# Nanobody swaps against Leptospira 4a-hydroxytetrahydrobiopterin dehydratase

The target was 4a-hydroxytetrahydrobiopterin dehydratase from Leptospira.

Target sequence: MSANRPQALTPTELEEVLKKLTQWKIVTENQIQKLARELRFKDFKEAFVFLNKVAEISEKFDHHAEIYNTYNFVRILLYTHTKTKITDLDREVAEEIEKLI

Starting nanobody, numbered sequentially rather than by an antibody scheme: QVQLVESGGGLVQAGGSLRLSCTASGYISGIILMAWYRQAPGKERELVAAIFPDGATNYADSVKGRFTISRDNTKNTVSLQMDSLKPEDTAVYYCNAIVFLTNLGYVKEFWGQGTQVTVSS

A model of the two together, with the target as the first chain:
Amino acid sequence: MSANRPQALTPTELEEVLKKLTQWKIVTENQIQKLARELRFKDFKEAFVFLNKVAEISEKFDHHAEIYNTYNFVRILLYTHTKTKITDLDREVAEEIEKLI
Amino acid sequence: QVQLVESGGGLVQAGGSLRLSCTASGYISGIILMAWYRQAPGKERELVAAIFPDGATNYADSVKGRFTISRDNTKNTVSLQMDSLKPEDTAVYYCNAIVFLTNLGYVKEFWGQGTQVTVSS
């Protein structure tokens, strides 16, 4: 049972996320707020190697980011759809993704 | 409504210093961070420095040791002291604030209009 997970982050928890994940930011799309990471790789092949590793993390947590890729550019967006908010699960997945970089 | 007004940009020779200021009008509570970003012609906007309510700071690697972000709570002002300036620091510098609206867990982001910094060799 996951009734208490995932939970929306408090203001203090959001502050701590931004302090720890310094290359992540909060973006707003259609009034929904998401954790965002933007990356540029050497080429498309390296971008896609990264994306395959993100897929492995996503399956492990059963939590899937919105992914945008064009050539060497990748944008990862995380939020919890059922809550329409950034949650502790989004933080955990973002932390694992940042380890790949 | 919050408005961010930057000042302190200008032309300076390499090795010189500038201090940027950003004053937030009309808003005080709920700030998660204040930051400076910069954007050079043809490049993406990049984080330069951020300061949090507890005084913690983050800096881009390219400016560590040369730039210092600070906050004056009495004037709702954040400043960026830029020392040992290089031509590569030439950019429009933007003030940014992120505010948490407690009623819905909603974050609002504010940007200034930007101030030009030009470093000549």

All structures and outcomes here were predicted by computation, and none was measured in an experiment.

## D54E + A56S

The variant carrying D54E + A56S in the binder's CDR2 ranked worse than the starting design. The swaps lengthened an acidic side chain and added a hydroxyl nearby. Neither nanobody had a reliable placement on the target, so contacts could not explain the difference, and the start remained the running best.

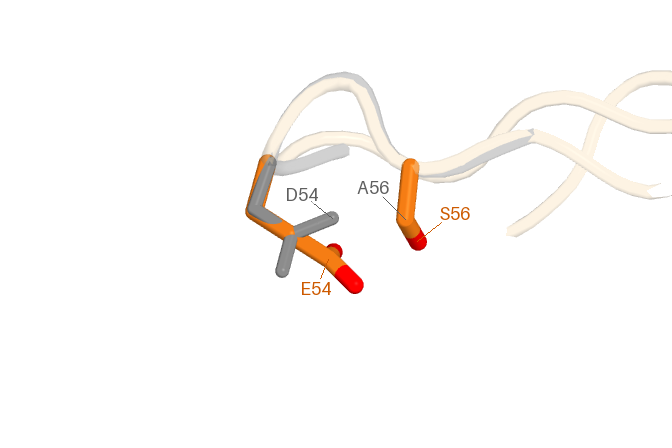
D54E + A56S, with the old binder laid onto the new pose, old side chains in gray and new ones in orange; target residues, blue in the close-ups, are too distant to appear here. Dashes in these pictures mark polar contacts in a single prediction; a bond that most other predictions lack is treated as absent in the text.

## F52L + N58Q + F100H + V107I

Predicted affinity fell with F52L + N58Q in CDR2 and F100H + V107I in CDR3. Two phenylalanines gave way to smaller side chains, while the other positions grew slightly. The binding mode stayed uncertain, and the swaps were dropped.

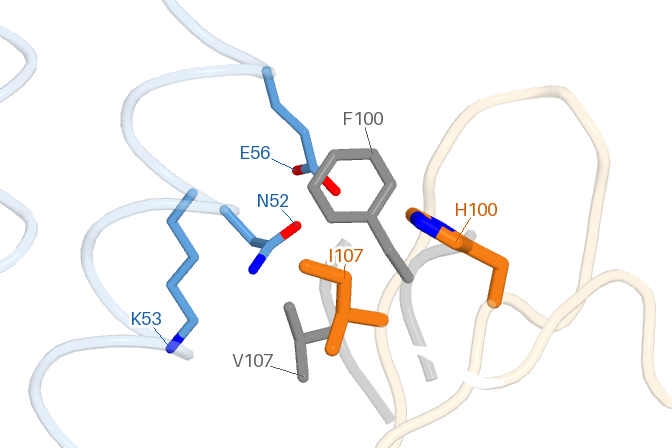
V107I and F100H with target Asn52, Lys53 and Glu56, the old binder laid onto the new pose.

## F52E + D54R + G105L + Y106Q

F52E + D54R + G105L + Y106Q scored below the start. The set rearranged charge in CDR2, replaced two aromatic rings with polar groups and removed a flexible glycine from CDR3. With no dependable pose, the loss could not be traced to any of these changes.

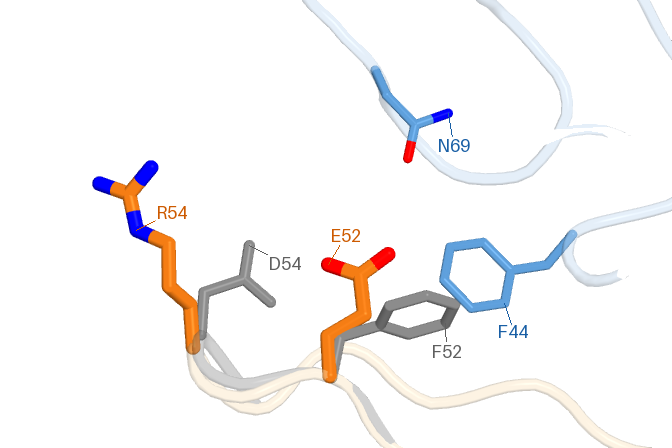
F52E and D54R with target Phe44 and Asn69, the old binder laid onto the new pose.

## N58R + F100W

The pair N58R + F100W was computed to be unfavorable relative to the start. It put a long, positive side chain in CDR2 and a larger ring in CDR3, but the model still could not place the nanobody with confidence.

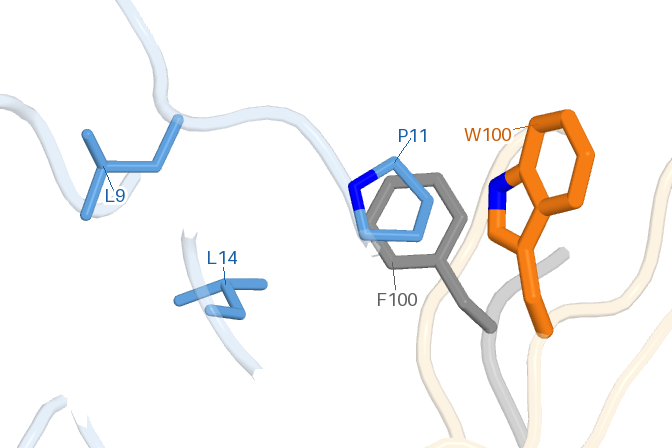
F100W with target Leu9, Pro11 and Leu14.

## D54T + N58D + F100V + Y106D

With D54T + N58D + F100V + Y106D, the nanobody was less likely to bind, by the model. An acidic group moved along CDR2, and CDR3 lost two rings while gaining a negative charge. No trustworthy contacts emerged, and the start was kept.

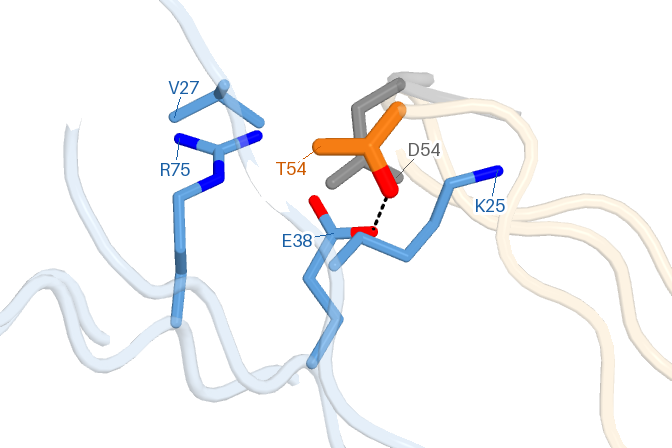
D54T with target Lys25, Val27, Glu38 and Arg75, the old binder laid onto the new pose.

## A56I + Y106F

A56I + Y106F ranked worse than the start. Both swaps made the loops more hydrophobic, adding branched bulk to CDR2 and removing a hydroxyl from CDR3, yet the pose remained unresolved.

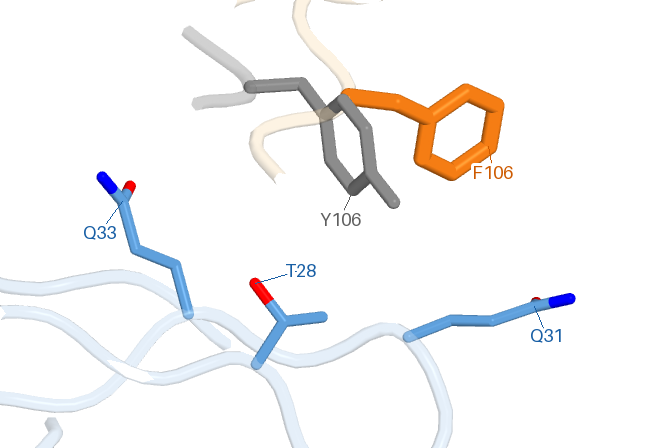
Y106F with target Thr28, Gln31 and Gln33.

## P53Y + D54N + G105N + V107T

The combination P53Y + D54N + G105N + V107T lowered predicted affinity. It exchanged a rigid CDR2 proline for a large aromatic residue, neutralized its neighbor and made CDR3 more polar. There was again no reliable interface to interpret, so none of it was carried forward.

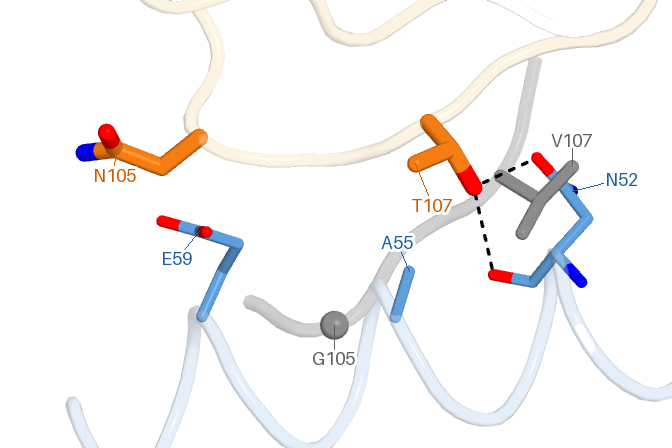
V107T and G105N with target Asn52, Ala55 and Glu59, the old binder laid onto the new pose.

## I32M + Y106L

I32M + Y106L scored below the start, which stayed the running best. A flexible methionine replaced a branched CDR1 side chain, and leucine replaced a CDR3 ring. The placement was too uncertain to suggest a cause.

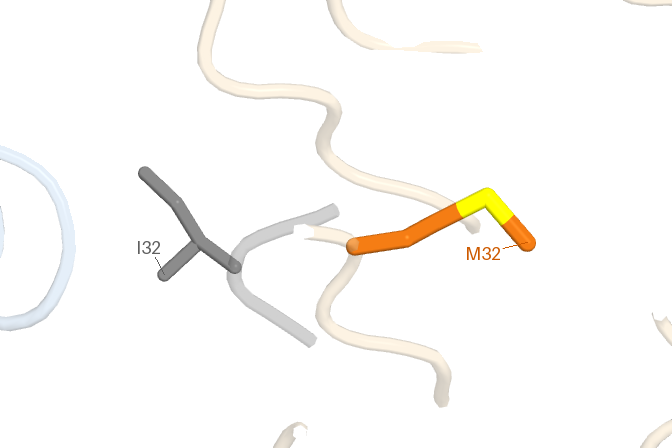
I32M, with the old binder laid onto the new pose and no target residue near enough to draw.

## I32M + P53S + N58R + T102E

The variant with I32M + P53S + N58R + T102E ranked far better than the start and became the running best. Where there had been no credible pose, the nanobody now sat against a target helix. Binder Met32 packed on target Leu14 and Glu15, and binder Ser53 hydrogen-bonded to that glutamate through both backbone and side chain. Binder Arg58 lay against target Lys19 and the loop residue Thr22, with a hydrogen bond to the Lys19 backbone. Binder Glu102 had no persistent partner.

Serine offers a backbone NH and a hydroxyl, both of which proline lacks, so it plausibly suited the glutamate. I32M and N58R had each appeared in a lower-ranked variant, suggesting that they depended on context. No swap was isolated, however, and the gain belonged to the set.

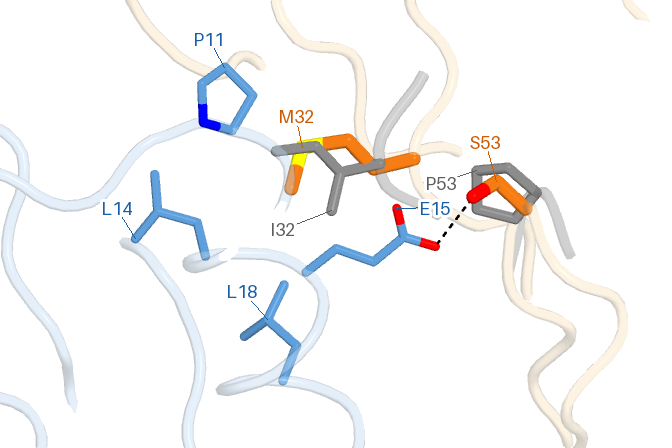
I32M and P53S with target Pro11, Leu14, Glu15 and Leu18.

## Y106L

On its own, Y106L raised predicted affinity over the running best and was kept. In the binder's CDR3, Leu106 rested on the target strand residue Gln33, as the tyrosine had. Elsewhere, binder Ala56 gained packing on target Lys19, and binder Glu109 formed a salt bridge with target Lys25.

The smaller side chain may have let the nanobody settle more closely. The same swap had been part of a lower-ranked pair earlier, so its benefit may have required an established pose.

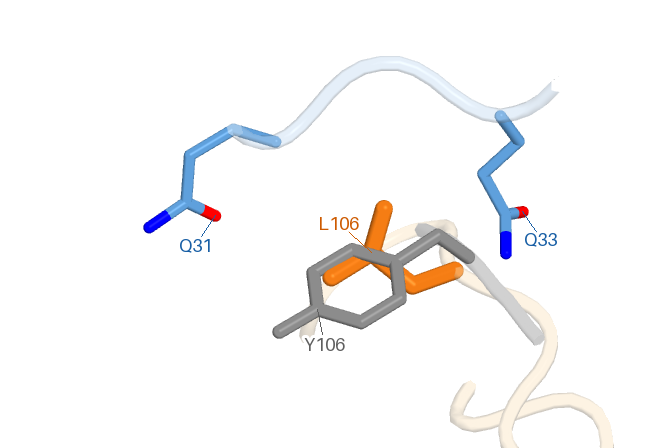
Y106L with target Gln31 and Gln33.

## R58F + F100W + L106R + K108L

Predicted affinity fell sharply with R58F + F100W + L106R + K108L, and the variant was discarded. The model no longer found a convincing pose. In the running best, binder Arg58 had engaged target Lys19 and Thr22, binder Phe100 had covered target Pro11, and binder Leu106 had met target Gln33. Binder Lys108 had made no lasting contact.

A phenylalanine side chain cannot hydrogen-bond to the target backbone, and arginine at 106 put a charge where leucine had packed. Either could have contributed, but the four swaps were not separated.

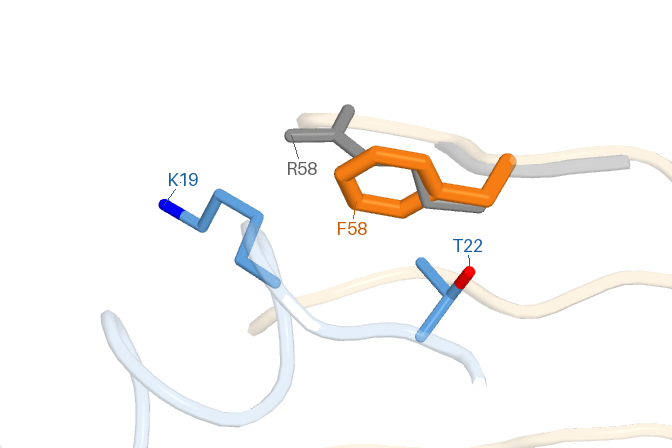
R58F with target Lys19 and Thr22, the variant laid onto the earlier design's pose.

## M32T + A56L

M32T + A56L scored far below the running best and was dropped. Binder Met32 had packed on target Leu14 and Glu15, whereas threonine only grazed Glu15. Binder Leu56 still touched target Lys19, as alanine had. The losses spread further, with binder Arg58, Leu106 and Val107 no longer packing on target Lys19, Gln33 and Ile26, respectively.

Threonine was probably too short to reach the helix's hydrophobic surface, and the bulkier leucine may have shifted the nanobody. Their shares of the loss were unknown.

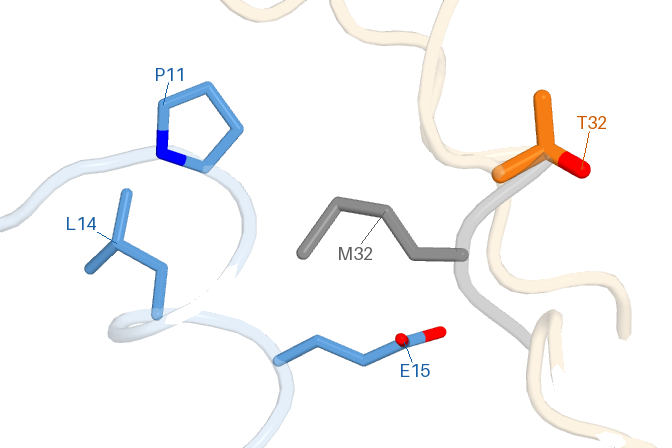
M32T with target Pro11, Leu14 and Glu15.

## F100W + L101D

The CDR3 pair F100W + L101D was computed to be favorable and became the running best. Binder Trp100 packed on target Pro11, like the phenylalanine before it. Neither leucine nor aspartate at binder position 101 held a steady contact.

The broader ring may have covered the proline better, or aspartate may have suited a position facing solvent, but the unchanged contacts did not settle this. F100W had also appeared in two lower-ranked variants, so tryptophan was no guarantee of a gain.

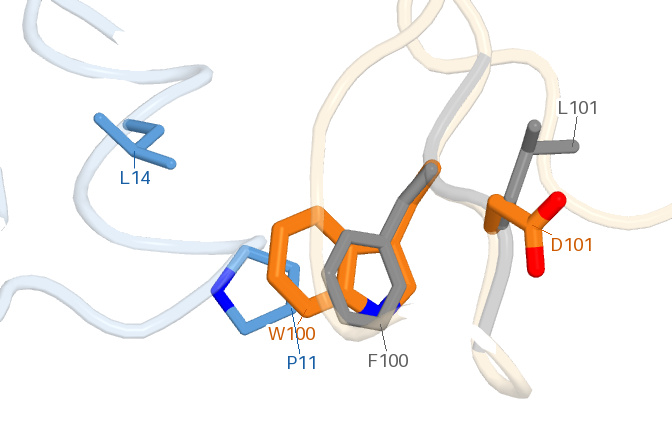
F100W + L101D with target Pro11 and Leu14.

## F52R + D54G + I98L + W100R

F52R + D54G + I98L + W100R made binding far less likely, by the model, and was not kept. The pose became unreliable. Beforehand, binder Phe52 had spanned target Glu15, Leu18 and Lys19, binder Trp100 had covered target Pro11, and binder Ile98 had just brushed target Leu18. Binder Asp54 had formed a salt bridge with target Lys19 while lying near the like charges of target Glu15 and Glu16.

Glycine removed that possible repulsion but also the salt bridge. Replacing two packed rings with arginines was a plausible cause of the loss, though not an isolated one.

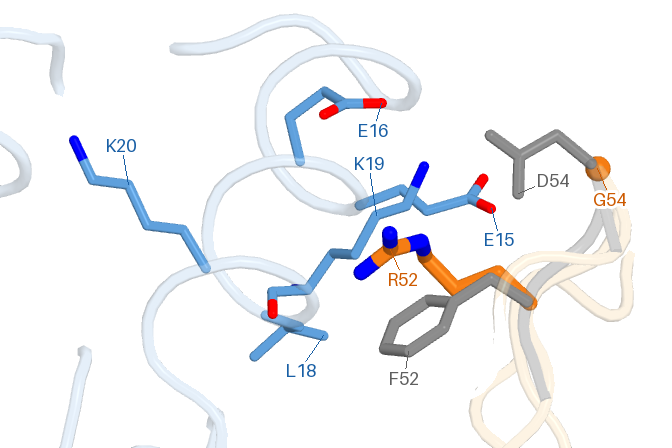
F52R and D54G with target Glu15, Glu16, Leu18, Lys19 and Lys20, the variant laid onto the earlier design's pose.

## F52T

The single swap F52T ranked far worse than the running best, which was retained. Binder Phe52 had packed across target Glu15, Leu18 and Lys19, but threonine reached only Lys19. Binder Leu33 also lost target Leu18, and binder Arg58 lost both its packing and its hydrogen bond at target Lys19.

This variant isolated the importance of position 52. The ring probably covered the leucine and the aliphatic stems of the charged residues, holding its binder neighbors against the helix. All other replacements tried here had likewise been non-aromatic and in lower-ranked variants, although never alone.

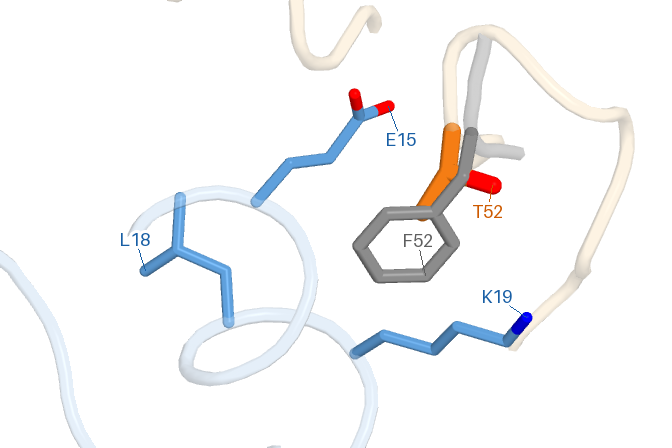
F52T with target Glu15, Leu18 and Lys19.

## R58N + I98A + N103D + L106E

With R58N + I98A + N103D + L106E, predicted affinity fell, and the running best stood. Binder Asn58 kept the hydrogen bond to the target's Lys19 backbone and the packing on Thr22, but stopped packing on Lys19. Binder Ala98 lost the isoleucine's light touch on target Leu18. Binder Glu106 still packed on target Gln33, and binder position 103 remained without a steady partner.

Elsewhere, binder Met32 gained target Pro11, binder Leu33 lost target Leu18, and binder Glu44 came close to the like-charged target Glu38. Thinner packing on the helix and added repulsion could both have contributed.

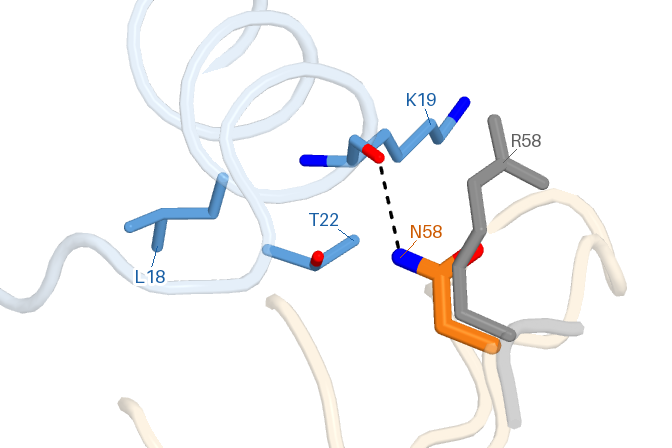
R58N with target Leu18, Lys19 and Thr22.

## The resulting design

The best design overall carried I32M + P53S + N58R + F100W + L101D + T102E + Y106L. It ranked far better than the start, with a moderately confident predicted interface.

Final sequence: QVQLVESGGGLVQAGGSLRLSCTASGYISGIMLMAWYRQAPGKERELVAAIFSDGATRYADSVKGRFTISRDNTKNTVSLQMDSLKPEDTAVYYCNAIVWDENLGLVKEFWGQGTQVTVSS

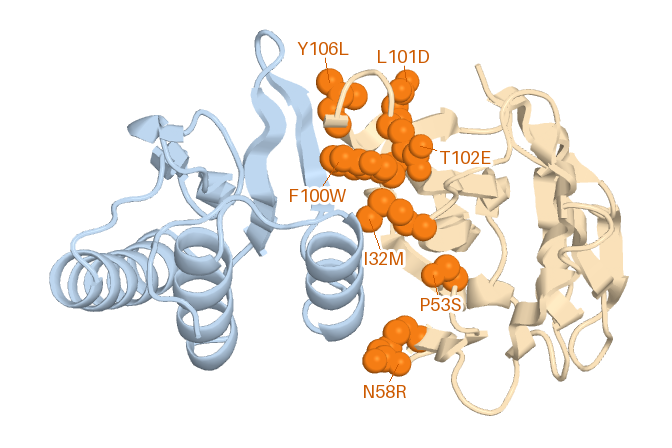
The whole final complex, with the target in pale blue, the binder in pale orange and side chains that differ from the start as orange spheres.

## What the predictions favor

The predictions favored broad packing along the target helix from Pro11 to Lys19. The clearest requirement was a large side chain at binder position 52, where phenylalanine covered target Glu15, Leu18 and Lys19. Around it, binder Met32 supplied hydrophobic reach to target Leu14, binder Leu33 met target Leu18, and binder Trp100 laid a ring on target Pro11.

Polar contacts lined this patch, though none was tested alone. Binder Ser53 offered hydrogen-bond donors to target Glu15. Target Lys19 paired with the acidic binder Asp54, packed against the small binder Ala56, and took a backbone hydrogen bond from the long binder Arg58, which also reached target Thr22.

On the target's strands, leucine was preferred to tyrosine at binder position 106, against Gln33. Binder Val107 packed on target Ile26 and made a backbone hydrogen bond to Gln33, while the binder's framework Glu44 formed a salt bridge with target Arg40.

The change most clearly disfavored was shrinking binder Phe52 to threonine. On the weaker evidence of combined swaps, the predictions also argued against shortening binder Met32 while enlarging Ala56, giving up the side chain of Arg58, or putting charges at the binder's packing positions 52, 100 and 106.